Substitutions in a minibinder against human ring finger protein 31

Target, human ring finger protein 31: MPGEEEERAFLVAREELASALRRDSGQAFSLEQLRPLLASSLPLAARYLQLDAARLVRCNAHGEPRNYLNTLSTALNILEKYGRNLLSPQRPRYWRGVKFNNPVFRSTVDAVQGGRDVLRLYGYTEEQPDGLSFPEGQEEPDEHQVATVTLEVLLLRTELSLLLQVRCSSSLDGLMHQGWGAQPNSKYSSKTAGTGAAVGRQG

Starting minibinder: MSRDRSRDRRRRRRRRRRRRREKLEIMRLALETPFPIYREVLGENPELRREYARERARFAEEFRRLEEEA

The two are predicted to dock like this:
């Protein structure tokens, strides 16, 4: 009897967007498509079933909000691209692993406590000294799992980006160009987000 | 010749209107968003709550100002 109808509507909208990502990993979502999820009154535990969103934010919310909201949003943007790359029919050549010394990974995802745990949610569950990888016996990503985590990453990034605009209104122009899910051809959709070797391939 | 300048002016006006509309849509969504991350995680500190209230009021005022111009 509490918010049962609202929870059902949220789950329907969530499933629609996750299914869209599975059909087209580059699918951009309009603000209208995201609005039912973002404007929902549901608590975090009902909105984020895979991602421990509360812990991720709490562990990194130190110092100025402009700084940590930007750092978190940037990391989540790159994590979203990792998820979208795994869903692509033509996955990047080195999709099985993420190298810790990859410059984009180091400066974005690894700048956030808990960023590696999101990669583990995608399936990068085996750790080596130099990175994370999919288990050798796993031939393909679990597409439902990856799409679900990707959507949650996108939702959290969008919520934090909107919050940054409200909290730091004197800097509104900076966030207007971030991908609200509507920027499929951003520079973050390149191979740089998908593999640690994509940049250093050329000899 | 003067027709080309008139077309360029109309194109620039359409771009400005579109960008303003997009900005207003984002701001409207931000005002409609309950921010459960703020409510459950970031907003426990009373000092931060007061800061947020001021920031939100400023943001809402800017939204109303821009909406009036549209």
């Amino acid at each position: 009897m509490p918010g049962e109808e609202e929870e059902r509507a949220f789950l329907v909208a969530r499933e629609e967007l996750a299914s869209a990502l599975r059909r087209d990993s580059g699918q951009a979502f309009s603000l209208e498509q995201l609005r039912p999820l973002l404007a929902s009154s549901l608590p975090l535990a009902a909105r984020y079933l895979q991602l421990d969103a509360a812990r991720l934010v709490r562990c990194n919310a130190h110092g100025e909000p402009r700084n940590y909201l930007n750092t978190l949003s940037t990391a989540l943007n790159i994590l979203e691209k990792y998820g979208r790359n795994l869903l692509s029919p033509q996955r990047p050549r080195y999709w099985r692993g993420v190298k810790f010394n990859n410059p984009v990974f180091r400066s974005t995802v690894d700048a956030v406590q808990g960023g590696r745990d999101v990669l583990r949610l995608y399936g990068y569950t085996e750790e080596q000294p130099d990175g994370l990888s999919f288990p050798e016996g796993q031939e393909e990503p679990d597409e439902h799992q990856v799409a679900t985590v990707t959507l949650e990453v996108l939702l959290l990034r969008t919520e934090l980006s909107l919050l940054l605009q409200v909290r730091c209104s004197s800097s509104l122009d900076g966030l207007m160009h971030q991908g609200w899910g509507a920027q499929p051809n951003s520079k973050y959709s390149s191979k740089t987000a998908g593999t640690g070797a994509a940049v250093g391939r050329q000899g | 010749m003067s027709r080309d300048r008139s077309r360029d002016r109309r194109r620039r006006r359409r771009r400005r209107r579109r960008r303003r509309r997009e900005k207003l849509e984002i701001m409207r969504l931000a005002l409609e968003t309950p921010f459960p991350i703020y409510r459950e995680v970031l907003g426990e500190n009373p000092e931060l709550r007061r800061e947020y209230a001021r920031e939100r009021a400023r943001f809402a005022e800017e939204f109303r100002r821009l909406e009036e111009e549209a």

Nothing here was tested at the bench; all structures and effects on binding are computed predictions.

Q: The starting binder is the first working design. Its loop residue Phe35 lies against target Glu159, Leu162, Leu163 and Val166, and Pro36, opening helix 2, against target Leu44, Arg47 and Glu159. What is Phe35Ile/Pro36Ser likely to do to binding?

A: Likely diminish it. Ser36 hydrogen-bonds to Arg47 and Glu159, but Ile35 reaches only Leu163. The new bonds may not repay the lost nonpolar cover.

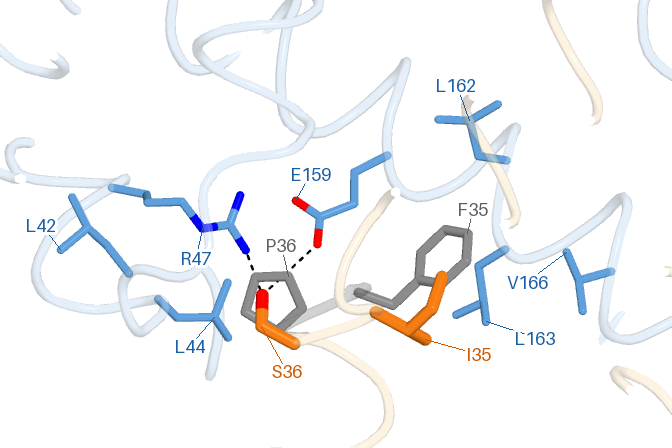
Phe35Ile/Pro36Ser near target Leu44, Arg47, Glu159 and Leu163, with old side chains gray, new ones orange and target residues blue. Each close-up shows one of several predicted models, with close polar atoms joined by dashes; some don't hold up in repeat predictions, and the text doesn't count them.

Q: Binder Ile37 nestles among target Leu44, Ala53, Val57, Leu156, Glu159 and Leu160, while Phe59 in helix 3 meets target Gln165 and Val166. Does Ile37Leu/Phe59Leu bind more tightly than the working design?

A: No, far less tightly by prediction. Leu37 keeps the same neighbors and Leu59 loses Gln165, which hardly explains so large a drop.

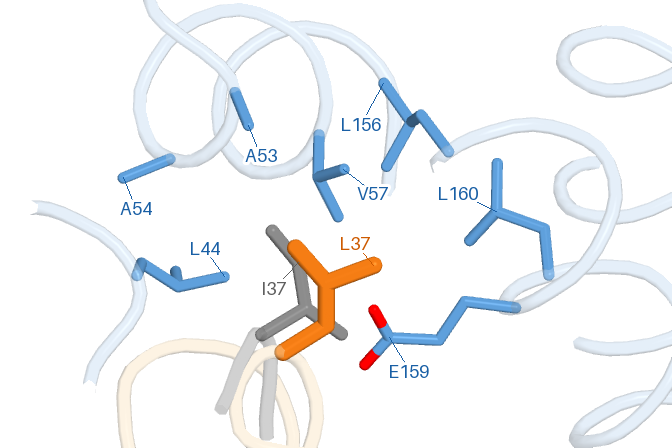
Ile37Leu among target Leu44, Val57, Leu156 and Leu160.

Q: Binder Thr33, in the loop, grazes target Leu38, Ala39 and Leu162, and Glu55 in helix 3 forms a salt bridge with target Arg167. Would Thr33Asp/Glu55Arg be worth keeping?

A: No, predicted binding declines sharply, and no reliable pose emerges. Arg55 may repel Arg167, and Asp33 may bring charge too near the leucines.

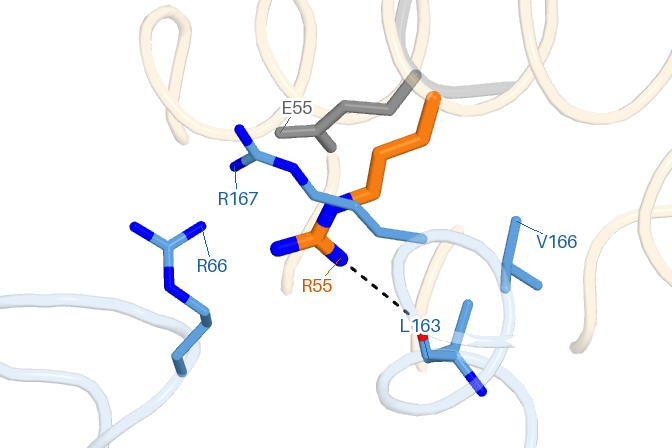
Glu55Arg near target Val166 and Arg167.

Q: Binder Phe35 spans target Glu159, Leu162, Leu163 and Val166, while Glu44, in the second loop, brushes target Arg58. Would Phe35Met/Glu44Ile help or hurt?

A: Hurt, and badly, in the model. Met35 retains only the leucines, and Ile44 finds no stable partner. A flexible chain may cover this patch less well than a flat ring.

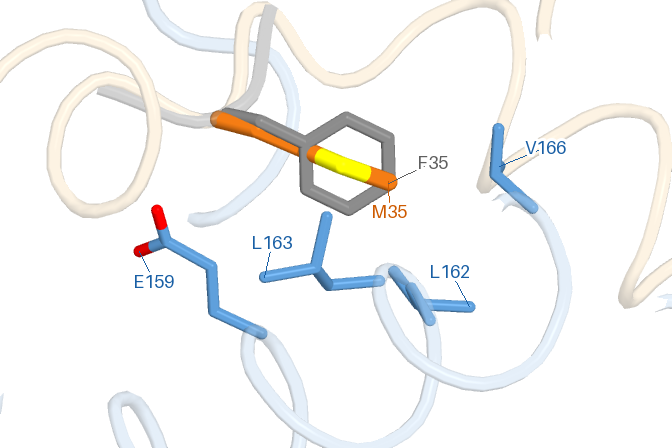
Phe35Met beside target Glu159, Leu162, Leu163 and Val166.

Q: Binder Glu32 in helix 1 pairs with target Arg35. Glu40 in helix 2 touches target Pro43 and Leu44, hydrogen-bonding to the latter's backbone. What is Glu32Tyr/Glu40Asp likely to do?

A: Likely weaken binding. Tyr32 gives up the salt bridge without a replacement, and the shorter Asp40 touches Leu44 but loses the hydrogen bond. Either loss could matter.

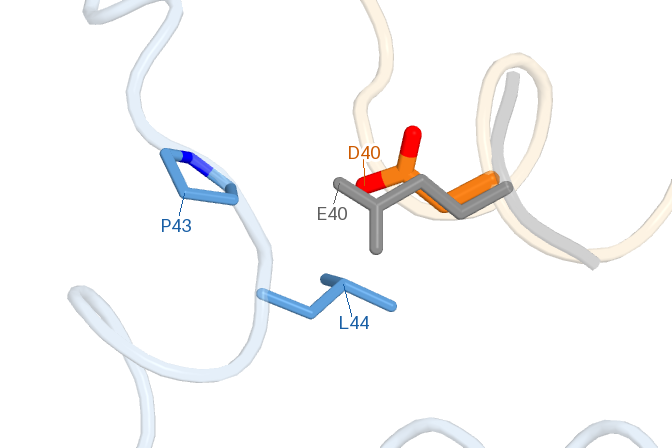
Glu40Asp beside target Pro43 and Leu44.

Q: Binder Leu29 in helix 1 rests on target Leu31, Arg35, Leu38 and Leu162, and Pro36 on target Leu44, Arg47 and Glu159. Does Leu29Ser/Pro36Glu bind more tightly?

A: Yes, it is predicted to, and it becomes the working design. Ser29 keeps only Leu31 and Leu162, and Glu36 merely skims its neighbors, so local contacts do not explain the gain. It may come from a resettled helix 2, where binder Tyr38 now touches and hydrogen-bonds to target Tyr68.

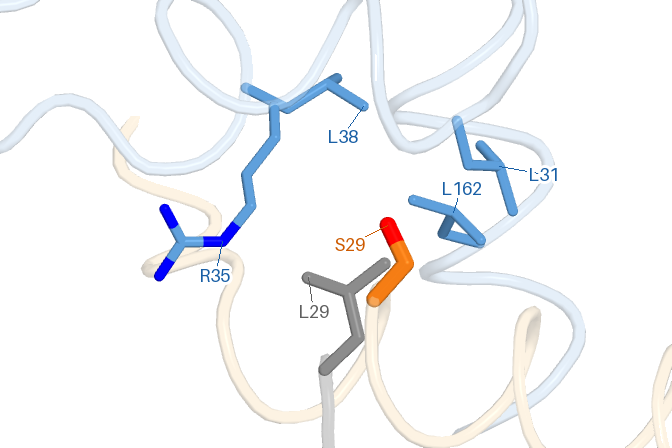
Leu29Ser near target Leu31, Arg35, Leu38 and Leu162.

Q: Binder Glu25 in helix 1 lightly touches target Leu31 and Glu32, and Glu55 pairs with target Arg167. Should Glu25Lys/Glu55Leu be adopted?

A: No, modelled binding falls steeply, with no dependable pose. Leucine cannot form the salt bridge, a plausible cause, though Lys25 may contribute.

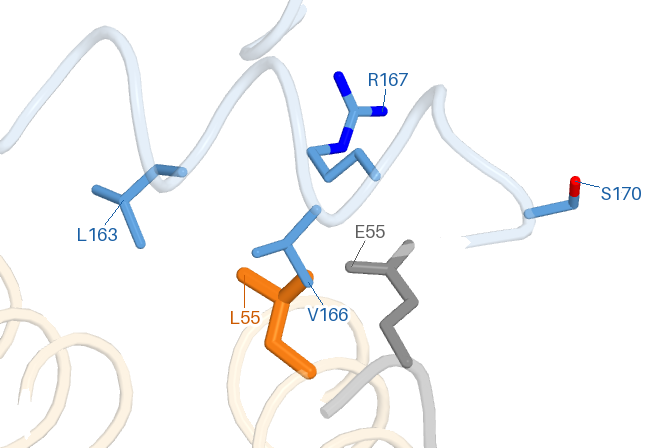
Glu55Leu near target Val166 and Arg167.

Q: Binder Ala30 in helix 1 touches target Leu162, and Val41 in helix 2 now sits on target Ala61. Would Ala30Val/Val41Leu help or hurt?

A: Hurt considerably, by prediction. Val30 adds Gln165 and Val166, and Leu41 moves to Val57 and Arg58, but the pose shifts and binder Tyr38 loses its hydrogen bond to target Tyr68. The extra bulk may push the binder out of place.

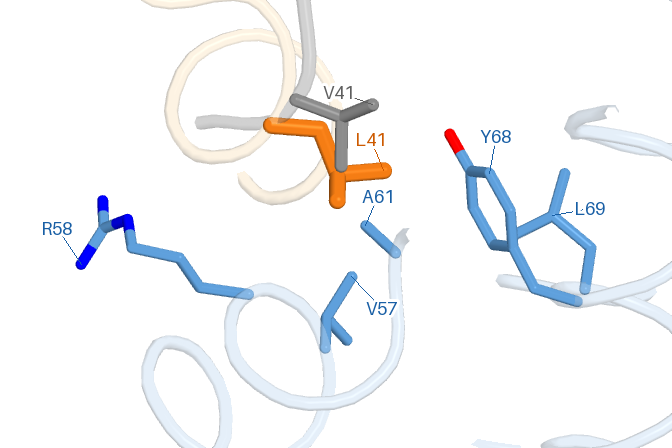
Val41Leu near target Val57, Arg58 and Ala61.

Q: Binder Glu25 skims target Leu31 and Glu32, while Glu51 in helix 3 also forms a salt bridge with target Arg167. What should Glu25Pro/Glu51Met do to binding?

A: Likely diminish it greatly, and the binder cannot be placed with confidence. Methionine removes a charge partner for Arg167, and proline, lacking a backbone NH, may disrupt helix 1.

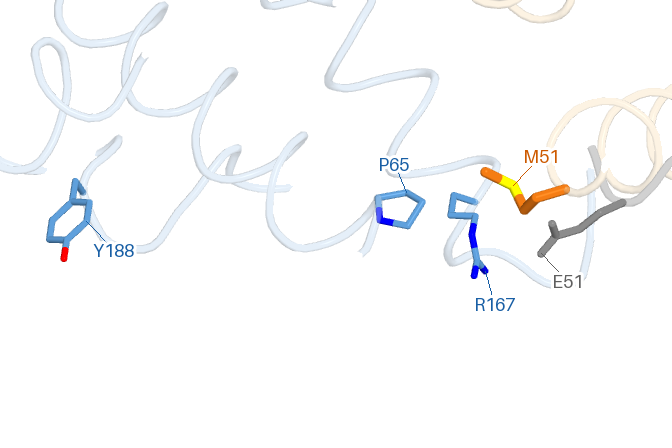
Glu51Met near target Arg167.

Q: Binder Phe35 covers target Glu159, Leu162, Leu163 and Val166, and Ile37 now contacts target Leu44, Ala53, Ala54, Val57 and Glu159. Does Phe35Pro/Ile37Leu bind more tightly?

A: No, less tightly in the model. Pro35 makes no lasting contact, Leu37 trades Ala53, Ala54 and Val57 for Leu156 and Leu160, and binder Tyr38 leaves target Tyr68. Uncovering the patch beneath Phe35 probably contributes.

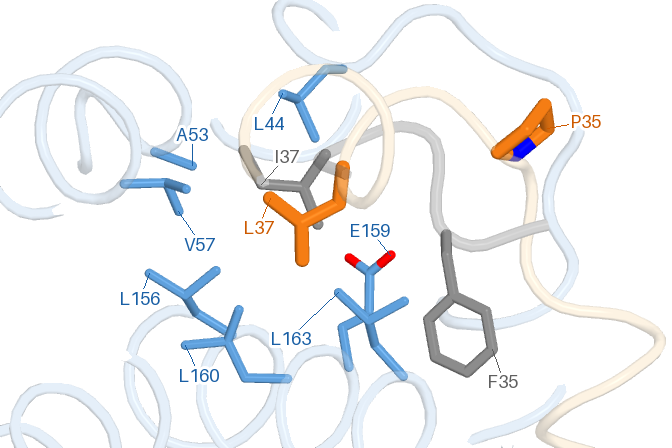
Phe35Pro/Ile37Leu near target Leu44, Val57, Glu159 and Leu163.

Q: Binder Tyr38 lies against target Tyr68, Leu163 and Arg167, hydrogen-bonding to Tyr68 and Arg167. Leu66 in helix 3 has no regular target contact. Would Tyr38Leu/Leu66Phe be worth keeping?

A: No, computed binding is much poorer and the pose uncertain. Leucine has neither ring nor hydroxyl, making position 38 the likelier cause.

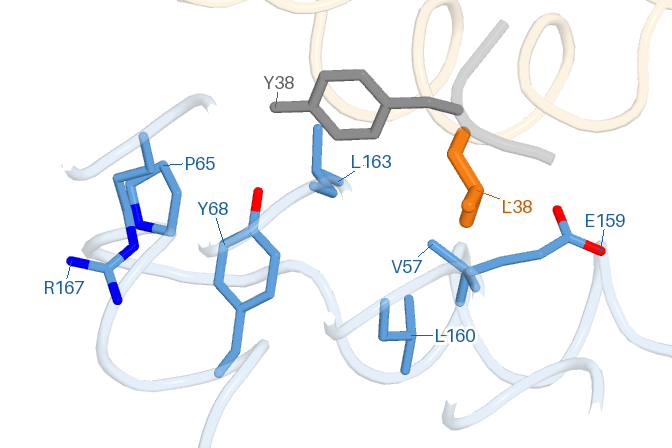
Tyr38Leu near target Tyr68, Leu163 and Arg167.

Q: Binder Glu51 and Glu55 both pair with target Arg167. Would Glu51Ala/Glu55Arg help or hurt?

A: Hurt severely, the model suggests, leaving no trustworthy pose. Both acids are gone, and a positive charge probably faces the arginine they held.

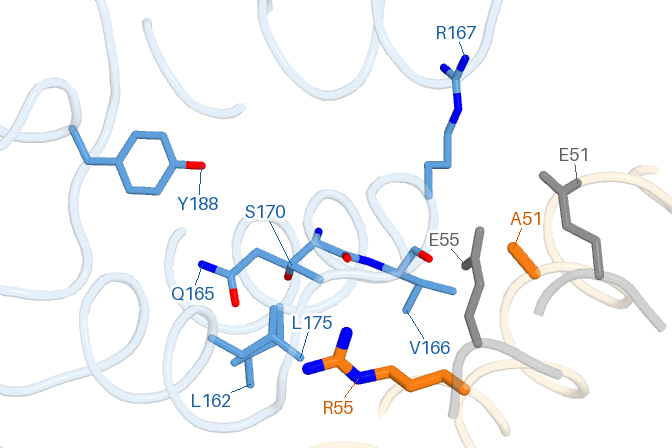
Glu51Ala/Glu55Arg near target Val166 and Arg167.

Q: Binder Tyr38 links target Tyr68 and Arg167 over Leu163, and Phe59 rests on target Gln165 and Val166. What is Tyr38Val/Phe59Trp likely to do?

A: Likely reduce binding a great deal. Trp59 additionally reaches Leu175, but Val38 keeps only Leu163, and binder Glu40 loses a salt bridge to target Arg58. Losing the tyrosine's hydrogen bonds may outweigh the larger ring's reach.

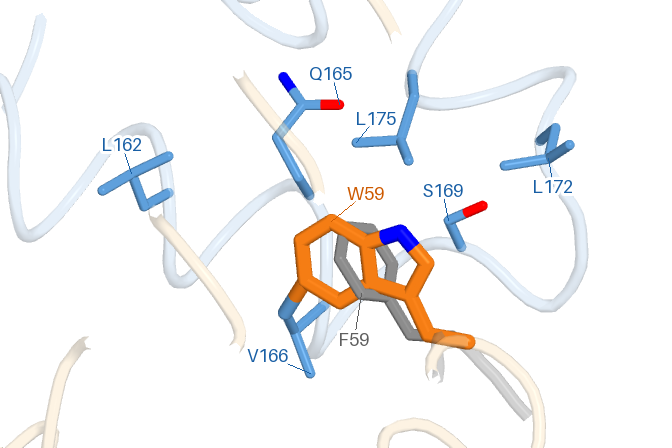
Phe59Trp near target Gln165, Val166 and Leu175.

Q: Binder Glu25 sits at the edge of target Leu31 and Glu32, and Phe35 on target Glu159, Leu162, Leu163 and Val166. Does Glu25His/Phe35Leu bind more tightly?

A: No, it is expected to bind far less tightly, and no convincing pose is found. Losing the ring may matter, but every Glu25 variant has also lost its pose, so that position may count for more than its contacts suggest.

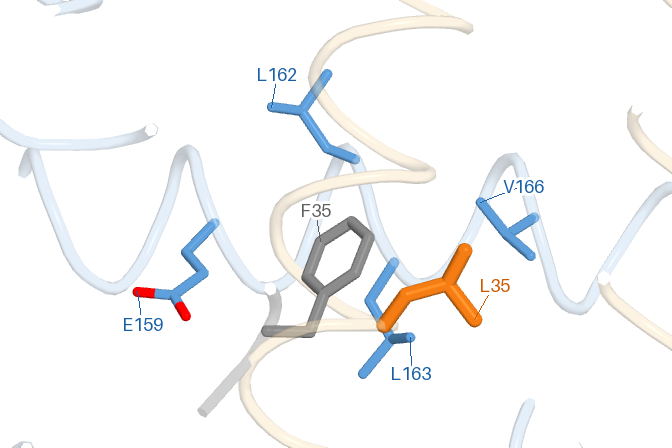
Phe35Leu laid onto the working design's pose, beside target Glu159, Leu162, Leu163 and Val166.

Q: Binder Glu40 forms a salt bridge with target Arg58, as Glu55 does with target Arg167. Should Glu40Val/Glu55Asp be adopted?

A: Yes, predicted binding improves, and this becomes the working design. Val40 packs against Ala54, Val57 and Arg58, while Asp55 preserves its salt bridge. Binder Lys23 and Met27 also reach target Leu172. Nonpolar packing may suit position 40 better than a charge, though neither substitution was tried alone.

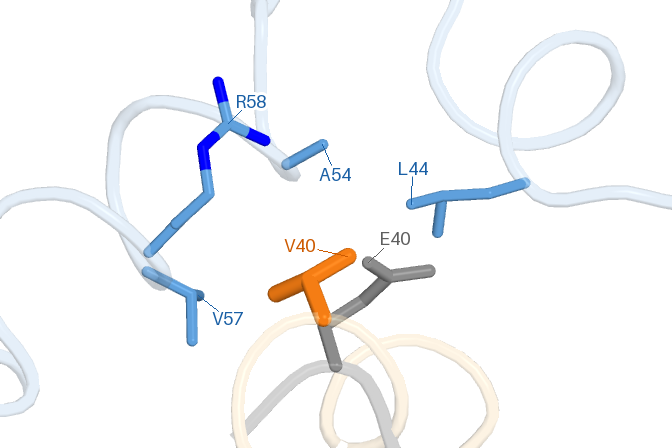
Glu40Val near target Ala54, Val57 and Arg58.

Q: Binder Glu22 in helix 1 brushes target Met176, and Phe35 still spans target Glu159, Leu162, Leu163 and Val166. Would Glu22Gln/Phe35Leu help or hurt?

A: Hurt, according to the prediction. Gln22 has no consistent contact, and Leu35 lets go of Leu162 and Val166. Leucine seems too small to span the patch.

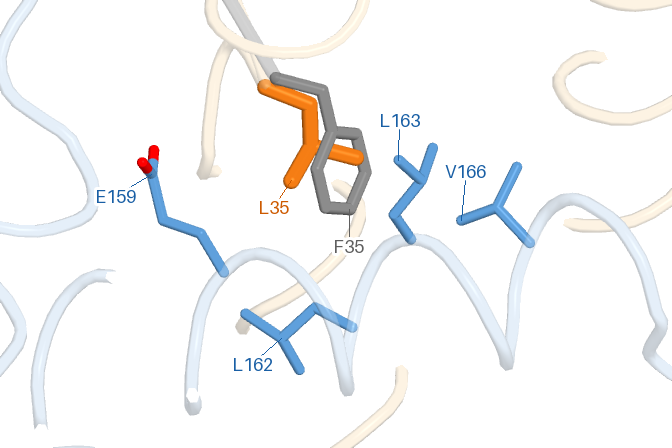
Phe35Leu beside target Glu159, Leu162, Leu163 and Val166.

The best design overall carries Leu29Ser/Pro36Glu/Glu40Val/Glu55Asp. It is predicted to bind better than the starting design, with a confidently modelled interface.

Final minibinder: MSRDRSRDRRRRRRRRRRRRREKLEIMRSALETPFEIYRVVLGENPELRREYARDRARFAEEFRRLEEEA

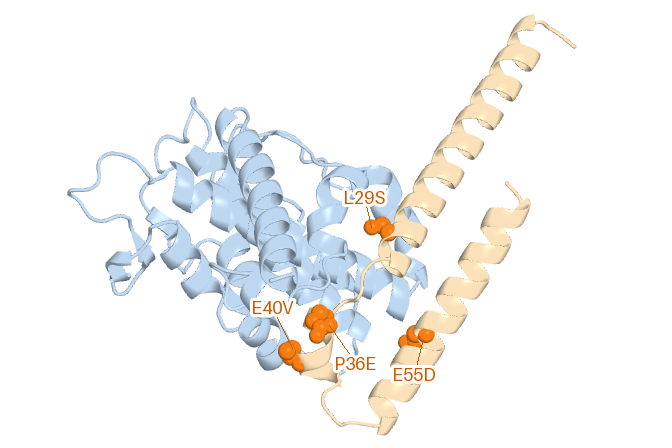
The final complex, with the target pale blue, the binder pale orange and side chains that differ from the start as orange spheres.

Because substitutions came in pairs, preferences at single positions remain inferences. The predictions favor a nonpolar center on the binder: Phe35 across target Leu162, Leu163 and Val166, Ile37 against target Leu44, Ala53 and Val57, and valine at 40 against target Ala54 and Val57. They favor Tyr38, whose ring and hydroxyl engage target Tyr68 and Arg167, and Phe59 over target Gln165 and Val166. Target Arg167 appears to want acids at binder positions 51 and 55, with aspartate serving at 55, while binder Glu32 complements target Arg35. Binder positions 29 and 36 can be polar.

The predictions argue against nonaromatic replacements at 35 or 38, leucine at 37, neutral or positive side chains at 51 or 55, and enlarging Ala30 and Val41 together. They also counsel caution in replacing binder Glu25.